# A minibinder on the helical face of a Rop-like protein

The surface this binder covers is a long, helical face of a Rop-like protein from the Rhizobium/Agrobacterium group. Leucine, isoleucine, valine and alanine supply much of it, with a tyrosine among them and serines, threonines and glutamates adding polar groups. The binder has 72 residues and meets this face with its first and third helices.

Target sequence: MTMADLRNAGDKSATAALQEEILTRTKLHTEMVRRLINDPTVQPVELAGFLEDVANAYLSISEELSQIVKAAEER

Starting binder sequence: SEIEIEMALFVADLAEDIIVALASKFGISKEQTLSLIDEGKEKMVSRMKEGASKEETLRDFFKSQFEAMLNN

A model of the two together, with the target as the first chain:
């Protein structure tokens, strides 16, 4: 599935704004996680405590996508 | 539903680069990580076709990826 598929499912300006926010949050999240990964003082065991936070960030994105689709279907 | 399956796969694809980067710190090669991601995506599709929720299926996808890292 691509961003084009999501646009086709929800063709509203509010939907486009939410899609853009998802992309921006994903970019910021990725940059934060990569800084931790690239820090030579951070050991794998320290990253283990962060893994659940990473998963929860993506699950939040998934819930936002569900809201976009539900709003489109209710029209 | 097909749209919920598409959403789950989209989220897994968004996470791919981070999963690869994290797995590398735990000593898992990019090739192995991509194989595990593909297997996880296939399991998500199968479970959702059988009626599992998107949220639970995605949670289990990430749990499986992270368990591979922690058990390596």

All structures and outcomes here are computed predictions, and none comes from an experiment. Each variant carries substitutions in the binder and is compared with the reference, the best design so far, beginning with the starting sequence.

## Leucine in place of Ile3, methionine in place of Val11

In the binder's first helix, Ile3 touches target Val69, and Val11 lies against target Tyr58 and Ser62. Engineered into the reference, the pair loosens predicted binding.

Both replacements reach further, Leu3 to target Met1 and Leu6, and Met11 to target Ile61, while binder Leu70 leaves target Leu51. These contacts do not explain the decline or single out either substitution.

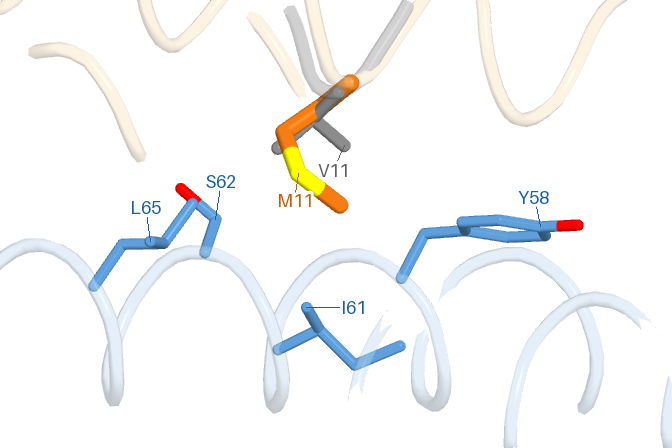
Methionine (orange) in place of Val11 (gray), with target Tyr58, Ile61, Ser62 and Leu65 (blue). Dashes in these pictures mark polar contacts in a single prediction; the text goes by what most predictions agree on, which may be fewer bonds.

## Methionine in place of Lys54

Lys54, in the binder's third helix, hydrogen-bonds to target Ser62 and Ser66, including the backbone of Ser62. The sequence containing methionine here is predicted to bind far more loosely.

No reliable bound arrangement emerges. Methionine has much of lysine's length but lacks its amino group, which suggests that the charge or hydrogen bonds help to locate the binder.

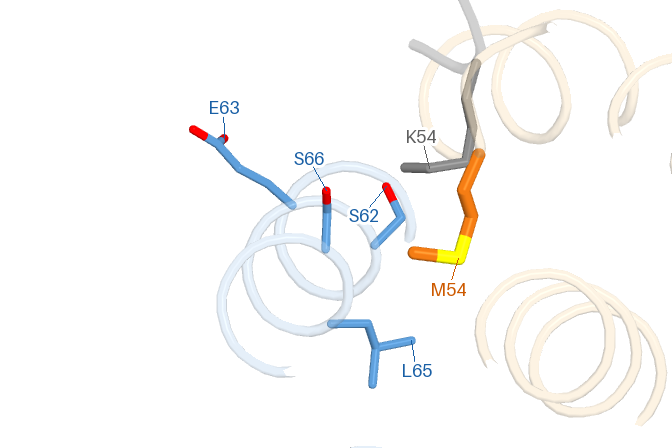
Methionine in place of Lys54, with target Ser62, Glu63, Leu65 and Ser66.

## Phenylalanine in place of Met7

Met7, in the binder's first helix, rests on target Leu65 and Ser66. Phenylalanine here appears detrimental to modelled binding.

The ring keeps both partners and adds target Leu6 and Val69, and new polar contacts form nearby. The contacts leave the result unexplained, although a rigid ring may fit this pose less comfortably than flexible methionine.

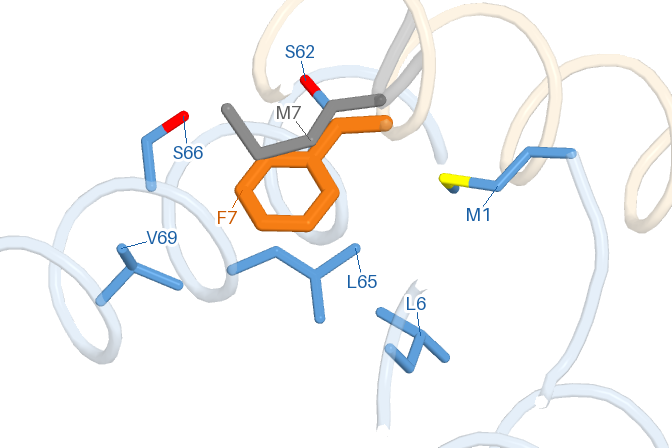
Phenylalanine in place of Met7, with target Leu6, Leu65, Ser66 and Val69.

## Serine in place of Leu14

Leu14, midway along the binder's first helix, contacts target Thr26. By prediction, the serine variant should bind less tightly than the reference.

Ser14 only grazes target Thr26 and Tyr58. The short polar side chain presumably gives up nonpolar burial with nothing to compensate.

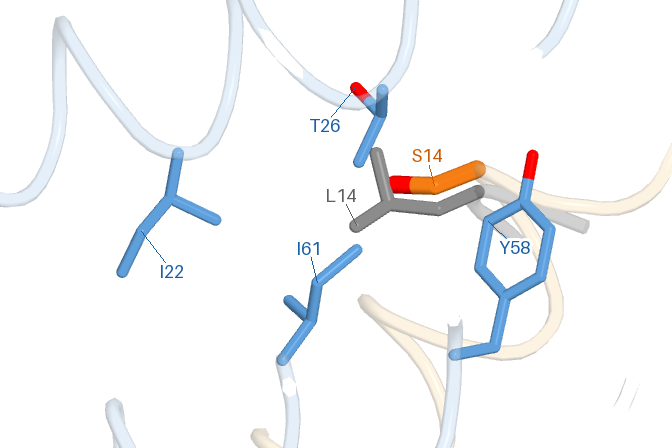
Serine in place of Leu14, with target Ile22, Thr26, Tyr58 and Ile61.

## Leucine in place of Met7, alanine in place of Ile18

Binder Met7 meets target Leu65 and Ser66, while Ile18, further along the same helix, meets target Thr30 and Val33. As I read the prediction, the pair is a loss for binding.

Leu7 retains its neighbours and adds target Val69, but Ala18 scarcely reaches the surface. Lost packing at position 18 is a plausible cause, though neither substitution is tested alone.

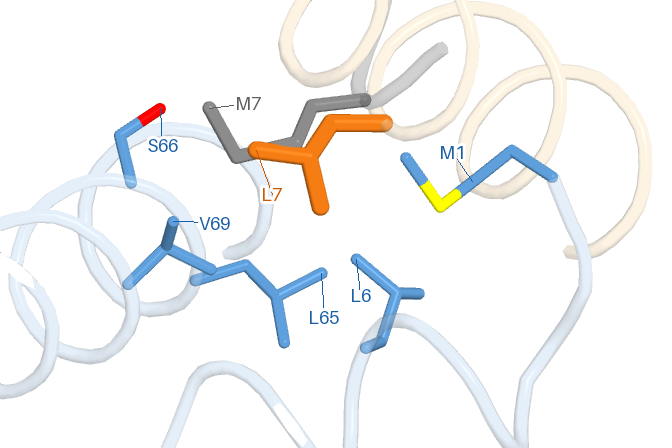
Leucine in place of Met7, with target Leu65, Ser66 and Val69.

## Tyrosine in place of Phe62

Phe62, in the binder's third helix, covers target Ala55 and Tyr58. For the tyrosine variant, binding probably deteriorates, according to the computation.

Tyr62 keeps the same partners, but binder Ile18 loses target Thr30 and binder Phe66 loses target Val54, while other contacts form. The added hydroxyl may be awkward to accommodate in this largely nonpolar spot.

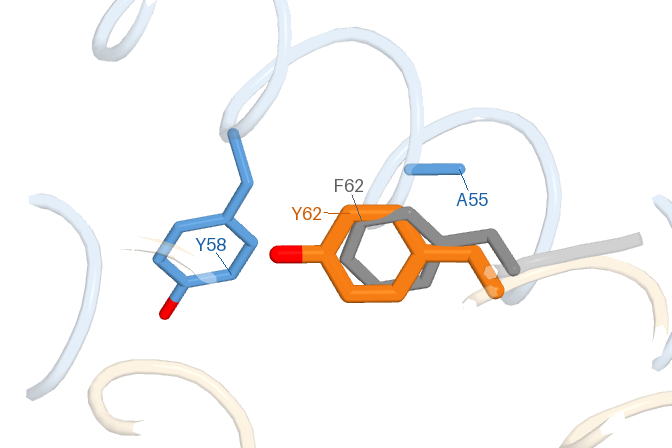
Tyrosine in place of Phe62, with target Ala55 and Tyr58.

## Alanine in place of both Met7 and Phe10

On the binder's first helix, Met7 touches target Leu65 and Ser66, and Phe10 touches target Met3 and Leu65. Built into the reference, the two alanines greatly loosen predicted binding.

The binder can no longer be placed with confidence. Trimming two large neighbours to methyl groups probably removes a hydrophobic patch, though their separate shares are unknown.

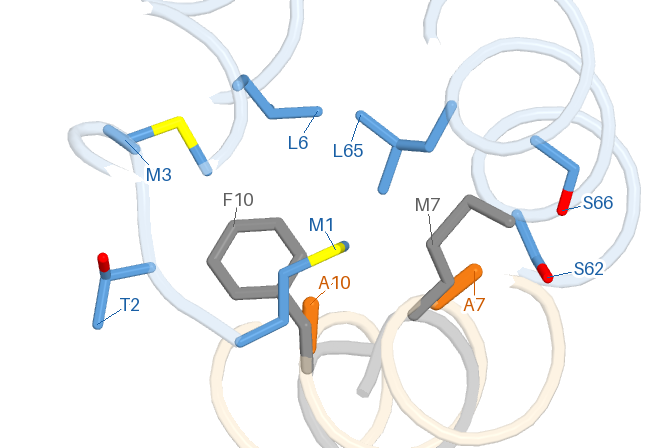
Alanine in place of Met7 and Phe10, with target Met3, Leu65 and Ser66.

## Glycine in place of Phe10, glutamate in place of Arg59

Binder Phe10 sits against target Met3 and Leu65, and Arg59, in the third helix, leans on target Leu59. The sequence containing both substitutions is expected to bind much more loosely.

Its position on the target is uncertain. Glycine removes a ring and tends to destabilize helices, while glutamate reverses a charge, so either could contribute.

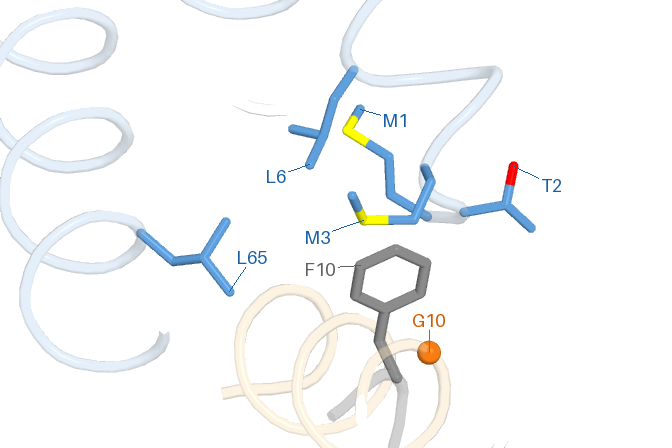
Glycine in place of Phe10, with target Met3, Leu6 and Leu65.

## Serine in place of Leu14, lysine in place of Phe66

Binder Leu14 touches target Thr26, and Phe66, in the third helix, covers target Leu51, Val54 and Ala55. Together, the substitutions appear strongly beneficial to predicted binding, and this variant becomes the reference.

Lys66 lies against target Ala48 and forms a salt bridge with target Glu52, while Ser14 makes only glancing contacts. The pose shifts, bringing binder Ile3 to target Thr15, binder Met7 to target Gln19, and binder Glu4 into a hydrogen bond with target Ser66. Since Ser14 alone is unfavorable, the gain probably depends on Lys66, either by itself or with the smaller serine allowing the shift.

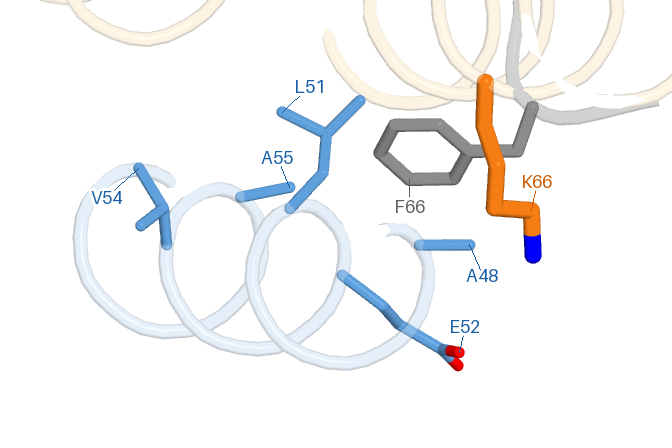
Lysine in place of Phe66, with target Ala48, Leu51, Glu52, Val54 and Ala55.

## Leucine in place of Ile3

Binder Ile3 now rests on target Thr15. The leucine variant should, as modelled, bind far less tightly than the reference.

Leu3 contacts target Val69 instead, and binder Met7 loses target Gln19. Moving the side chain's branch point seems to undo part of the new seating of the first helix.

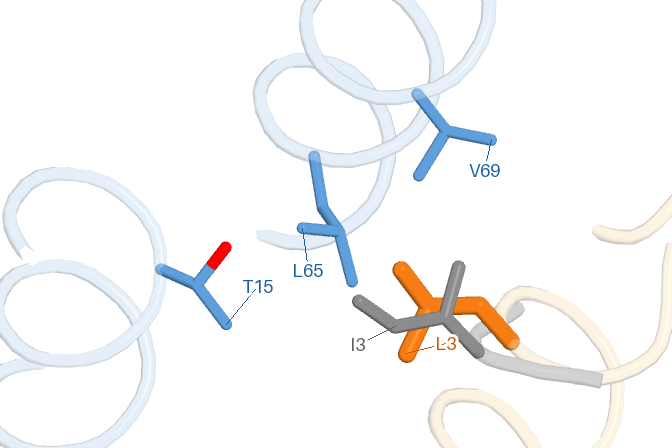
Leucine in place of Ile3, with target Thr15, Leu65 and Val69.

## Valine in place of Lys25

Lys25, late in the binder's first helix, lies along target Ile37 and Leu47 and hydrogen-bonds to the Ile37 backbone. In my reading, valine is a large predicted loss for binding.

Val25 keeps both nonpolar contacts but cannot supply the hydrogen bond, and distant contacts with target Thr15 and Gln19 also disappear. The lysine may act as a tether that positions the whole helix.

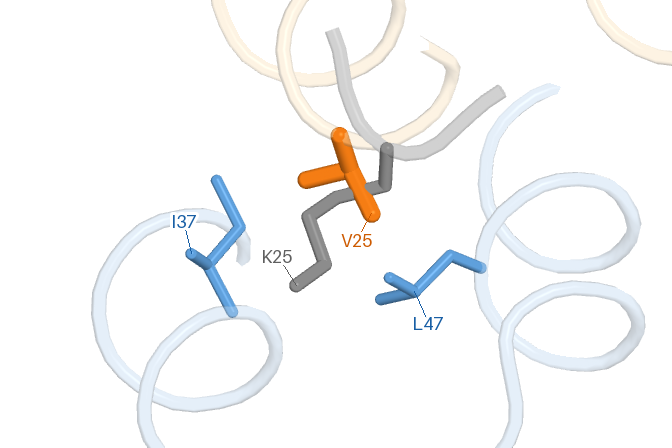
Valine in place of Lys25, with target Ile37 and Leu47.

## Phenylalanine in place of Met7, alongside Ser14 and Lys66

Binder Met7 now touches target Gln19, Ser62 and Leu65. For the phenylalanine variant, predicted binding probably improves, and the substitution is carried into the reference.

Phe7 retains those partners and adds target Leu18 and Ile22, while binder Glu55 gains hydrogen bonds to target Ser62 and Ser66. The same substitution is unfavorable in the starting design, so the shifted pose apparently offers the ring a more suitable hydrophobic site.

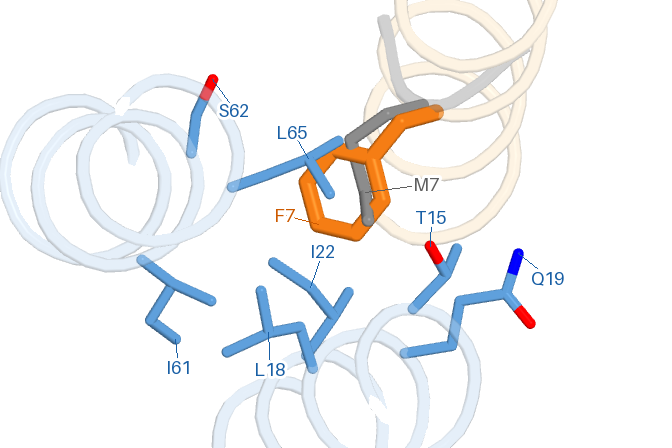
Phenylalanine in place of Met7, with target Leu18, Gln19, Ile22, Ser62 and Leu65.

## Tryptophan in place of Ile3

With Phe7 present, binder Ile3 contacts target Leu65. Introduced into the reference, tryptophan preserves predicted binding and is not retained.

Trp3 spans target Leu65 and Val69, but binder Glu4 loses its hydrogen bond to target Ser66. Gains and losses may cancel, and the contrast with leucine suggests that tolerance here depends on the surrounding design.

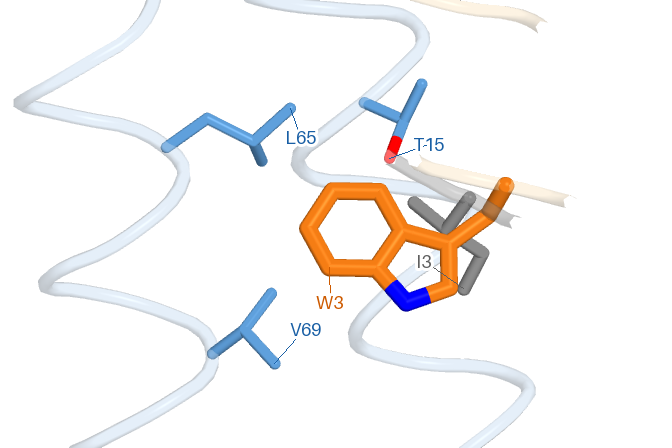
Tryptophan in place of Ile3, with target Thr15, Leu65 and Val69.

## Tyrosine in place of Ala21

Ala21, in the binder's first helix, just brushes target Val33 and Ile37. The sequence containing tyrosine is predicted to bind about as tightly, and alanine stays.

Tyr21 makes fuller contact with target Val33. The position probably lies at the rim, where a ring finds room but adds little.

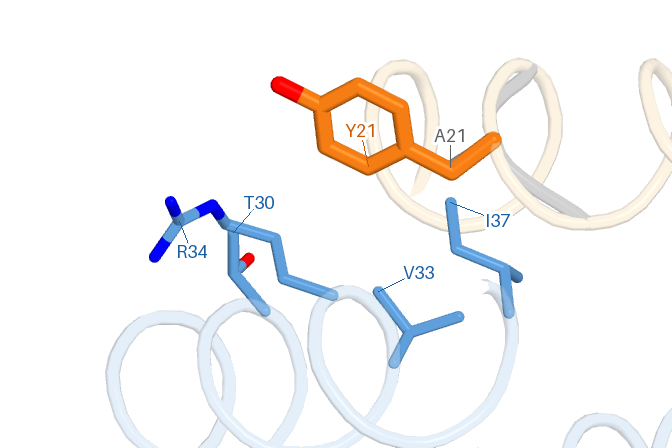
Tyrosine in place of Ala21, with target Thr30, Val33, Arg34 and Ile37.

## Arginine in place of Phe10, tyrosine in place of Val11

Binder Phe10 now covers target Gln19, Ile22 and Leu23, and binder Val11 meets target Ile22 and Tyr58. The pair appears severely detrimental to computed binding.

The pose shifts, with Arg10 close to the like charge of target Arg7. Tyr11 keeps valine's partners and hydrogen-bonds to the backbone of target Val54. Repulsion, lost packing at position 10 and extra bulk at 11 are all possible causes.

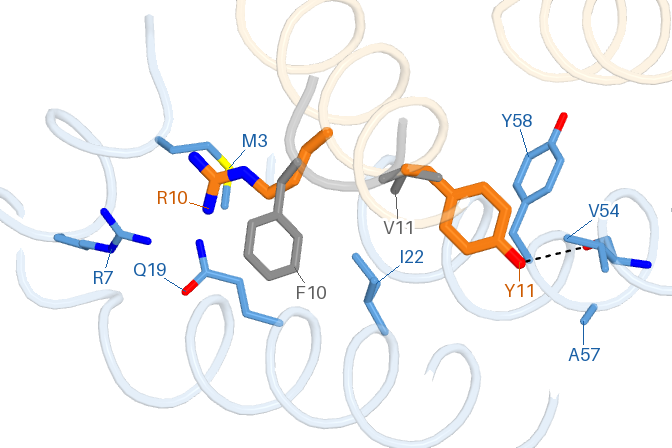
Arginine in place of Phe10 and tyrosine in place of Val11, with target Arg7, Ile22, Val54 and Tyr58.

## Leucine in place of both Phe26 and Glu55

Binder Phe26, in the first helix, rests on target Pro44 and Leu47. Binder Glu55, in the third, touches target Leu59 and hydrogen-bonds to target Ser62, Ser66 and the backbone of Glu63, whose negative charge is nearby. The double variant should bind far less tightly than the reference, by prediction.

No dependable pose is found. Leucine offers neither the broad ring nor the hydrogen bonds, but the two effects cannot be separated here.

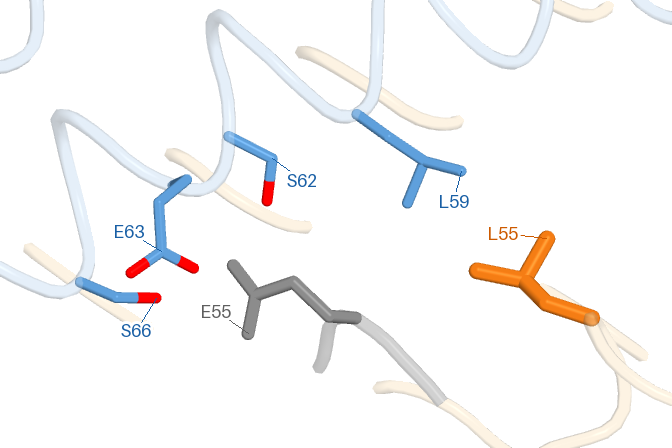
Leucine in place of Glu55, laid onto the earlier design's pose, with target Leu59, Ser62, Glu63 and Ser66.

## Glutamine in place of Phe7

Binder Phe7 nestles among target Leu18, Gln19, Ile22, Ser62 and Leu65. The way I see it, glutamine is a large loss for modelled binding.

Gln7 merely skims target Thr15, and binder Ile3, Glu4 and Glu55 each lose a contact. A polar amide is presumably a poor match for this mostly hydrophobic site.

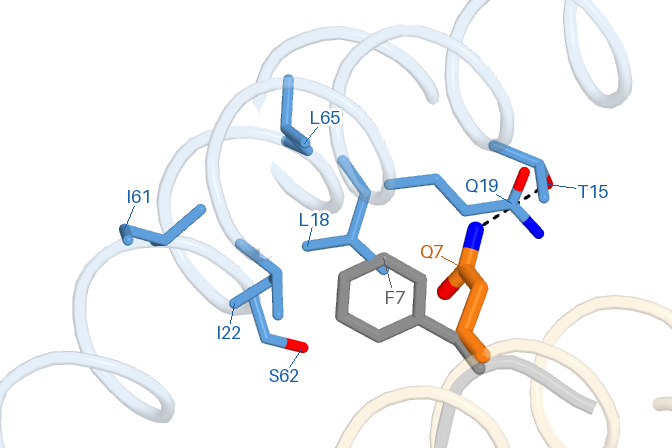
Glutamine in place of Phe7, with target Thr15, Leu18, Gln19, Ile22 and Leu65.

## Tryptophan in place of Ile18

Binder Ile18 lies against target His29 and Val33. For the tryptophan variant, binding is expected to deteriorate sharply.

Trp18 adds target Thr30, Phe50, Leu51 and Val54, yet binder Phe7 loses target Leu18 and Gln19, and binder Glu4 loses its hydrogen bond. The bulky ring may gain local contacts by levering the helix away from more valuable ones.

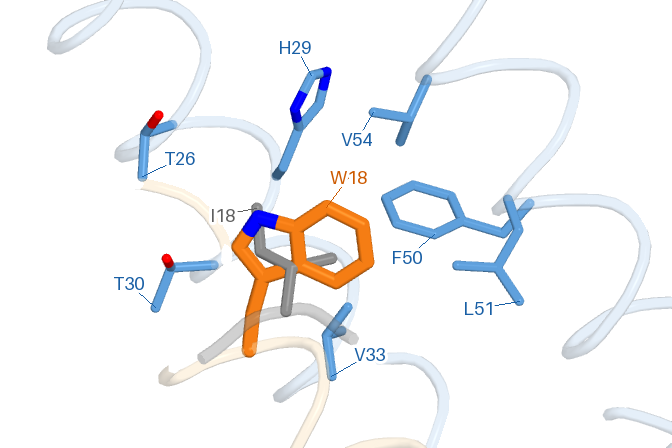
Tryptophan in place of Ile18, with target His29, Val33, Phe50, Leu51 and Val54.

## Lysine in place of Glu55

Binder Glu55 touches target Leu59 and hydrogen-bonds to target Ser62, Ser66 and the Glu63 backbone. Engineered into the reference, lysine leaves predicted binding about the same and is not carried forward.

Lys55 gives up those contacts and rests against target Glu63. Relief of the repulsion between the two glutamates may offset the loss, or the hydrogen bonds may contribute little.

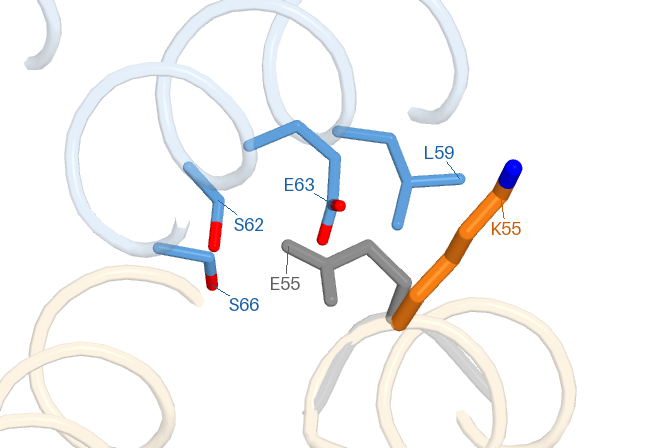
Lysine in place of Glu55, with target Leu59, Ser62, Glu63 and Ser66.

## What this target wants from a binder

The best design overall has phenylalanine in place of Met7, serine in place of Leu14 and lysine in place of Phe66. It is predicted to bind far better than the starting design, with a confidently modelled interface.

Final binder sequence: SEIEIEFALFVADSAEDIIVALASKFGISKEQTLSLIDEGKEKMVSRMKEGASKEETLRDFFKSQKEAMLNN

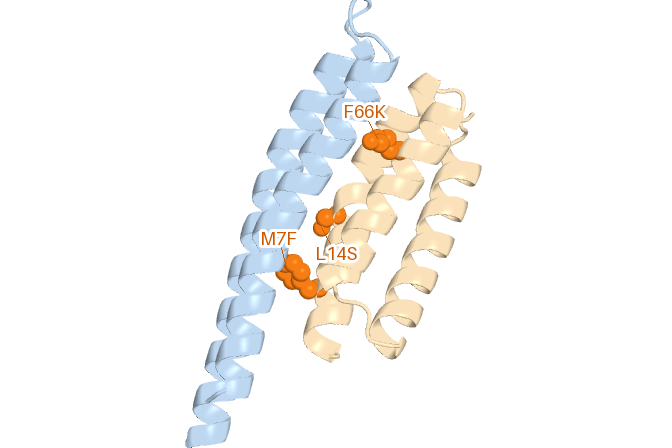
The final complex, with the target pale blue, the binder pale orange and side chains that differ from the start as orange spheres.

The predictions favor a hydrophobic strip held in register by a few polar contacts. Three binder lysines supply the clearest of these: Lys25 to the backbone of target Ile37, Lys54 to target Ser62 and Ser66, and Lys66 to target Glu52. Serine at binder position 14 is favored only in company with Lys66.

In the resulting pose, they favor phenylalanine at binder position 7, among target Leu18, Ile22 and Leu65, and phenylalanine over tyrosine at position 62, against target Ala55 and Tyr58. A medium-sized aliphatic side chain suits position 18, beside target Val33. Binder Phe10, Val11, Leu22 and Phe26 continue the strip, although none is varied alone. Binder positions 21 and 55 accept tyrosine and lysine respectively, without gain.

The predictions disfavor glutamine at binder position 7, tryptophan at 18 and nonpolar replacements for Lys25 or Lys54. They also disfavor leucine at position 3 in the designs where it is tried. Extra contacts alone are a poor guide on this surface, where the favored side chain is the one that suits the pose of the whole binder.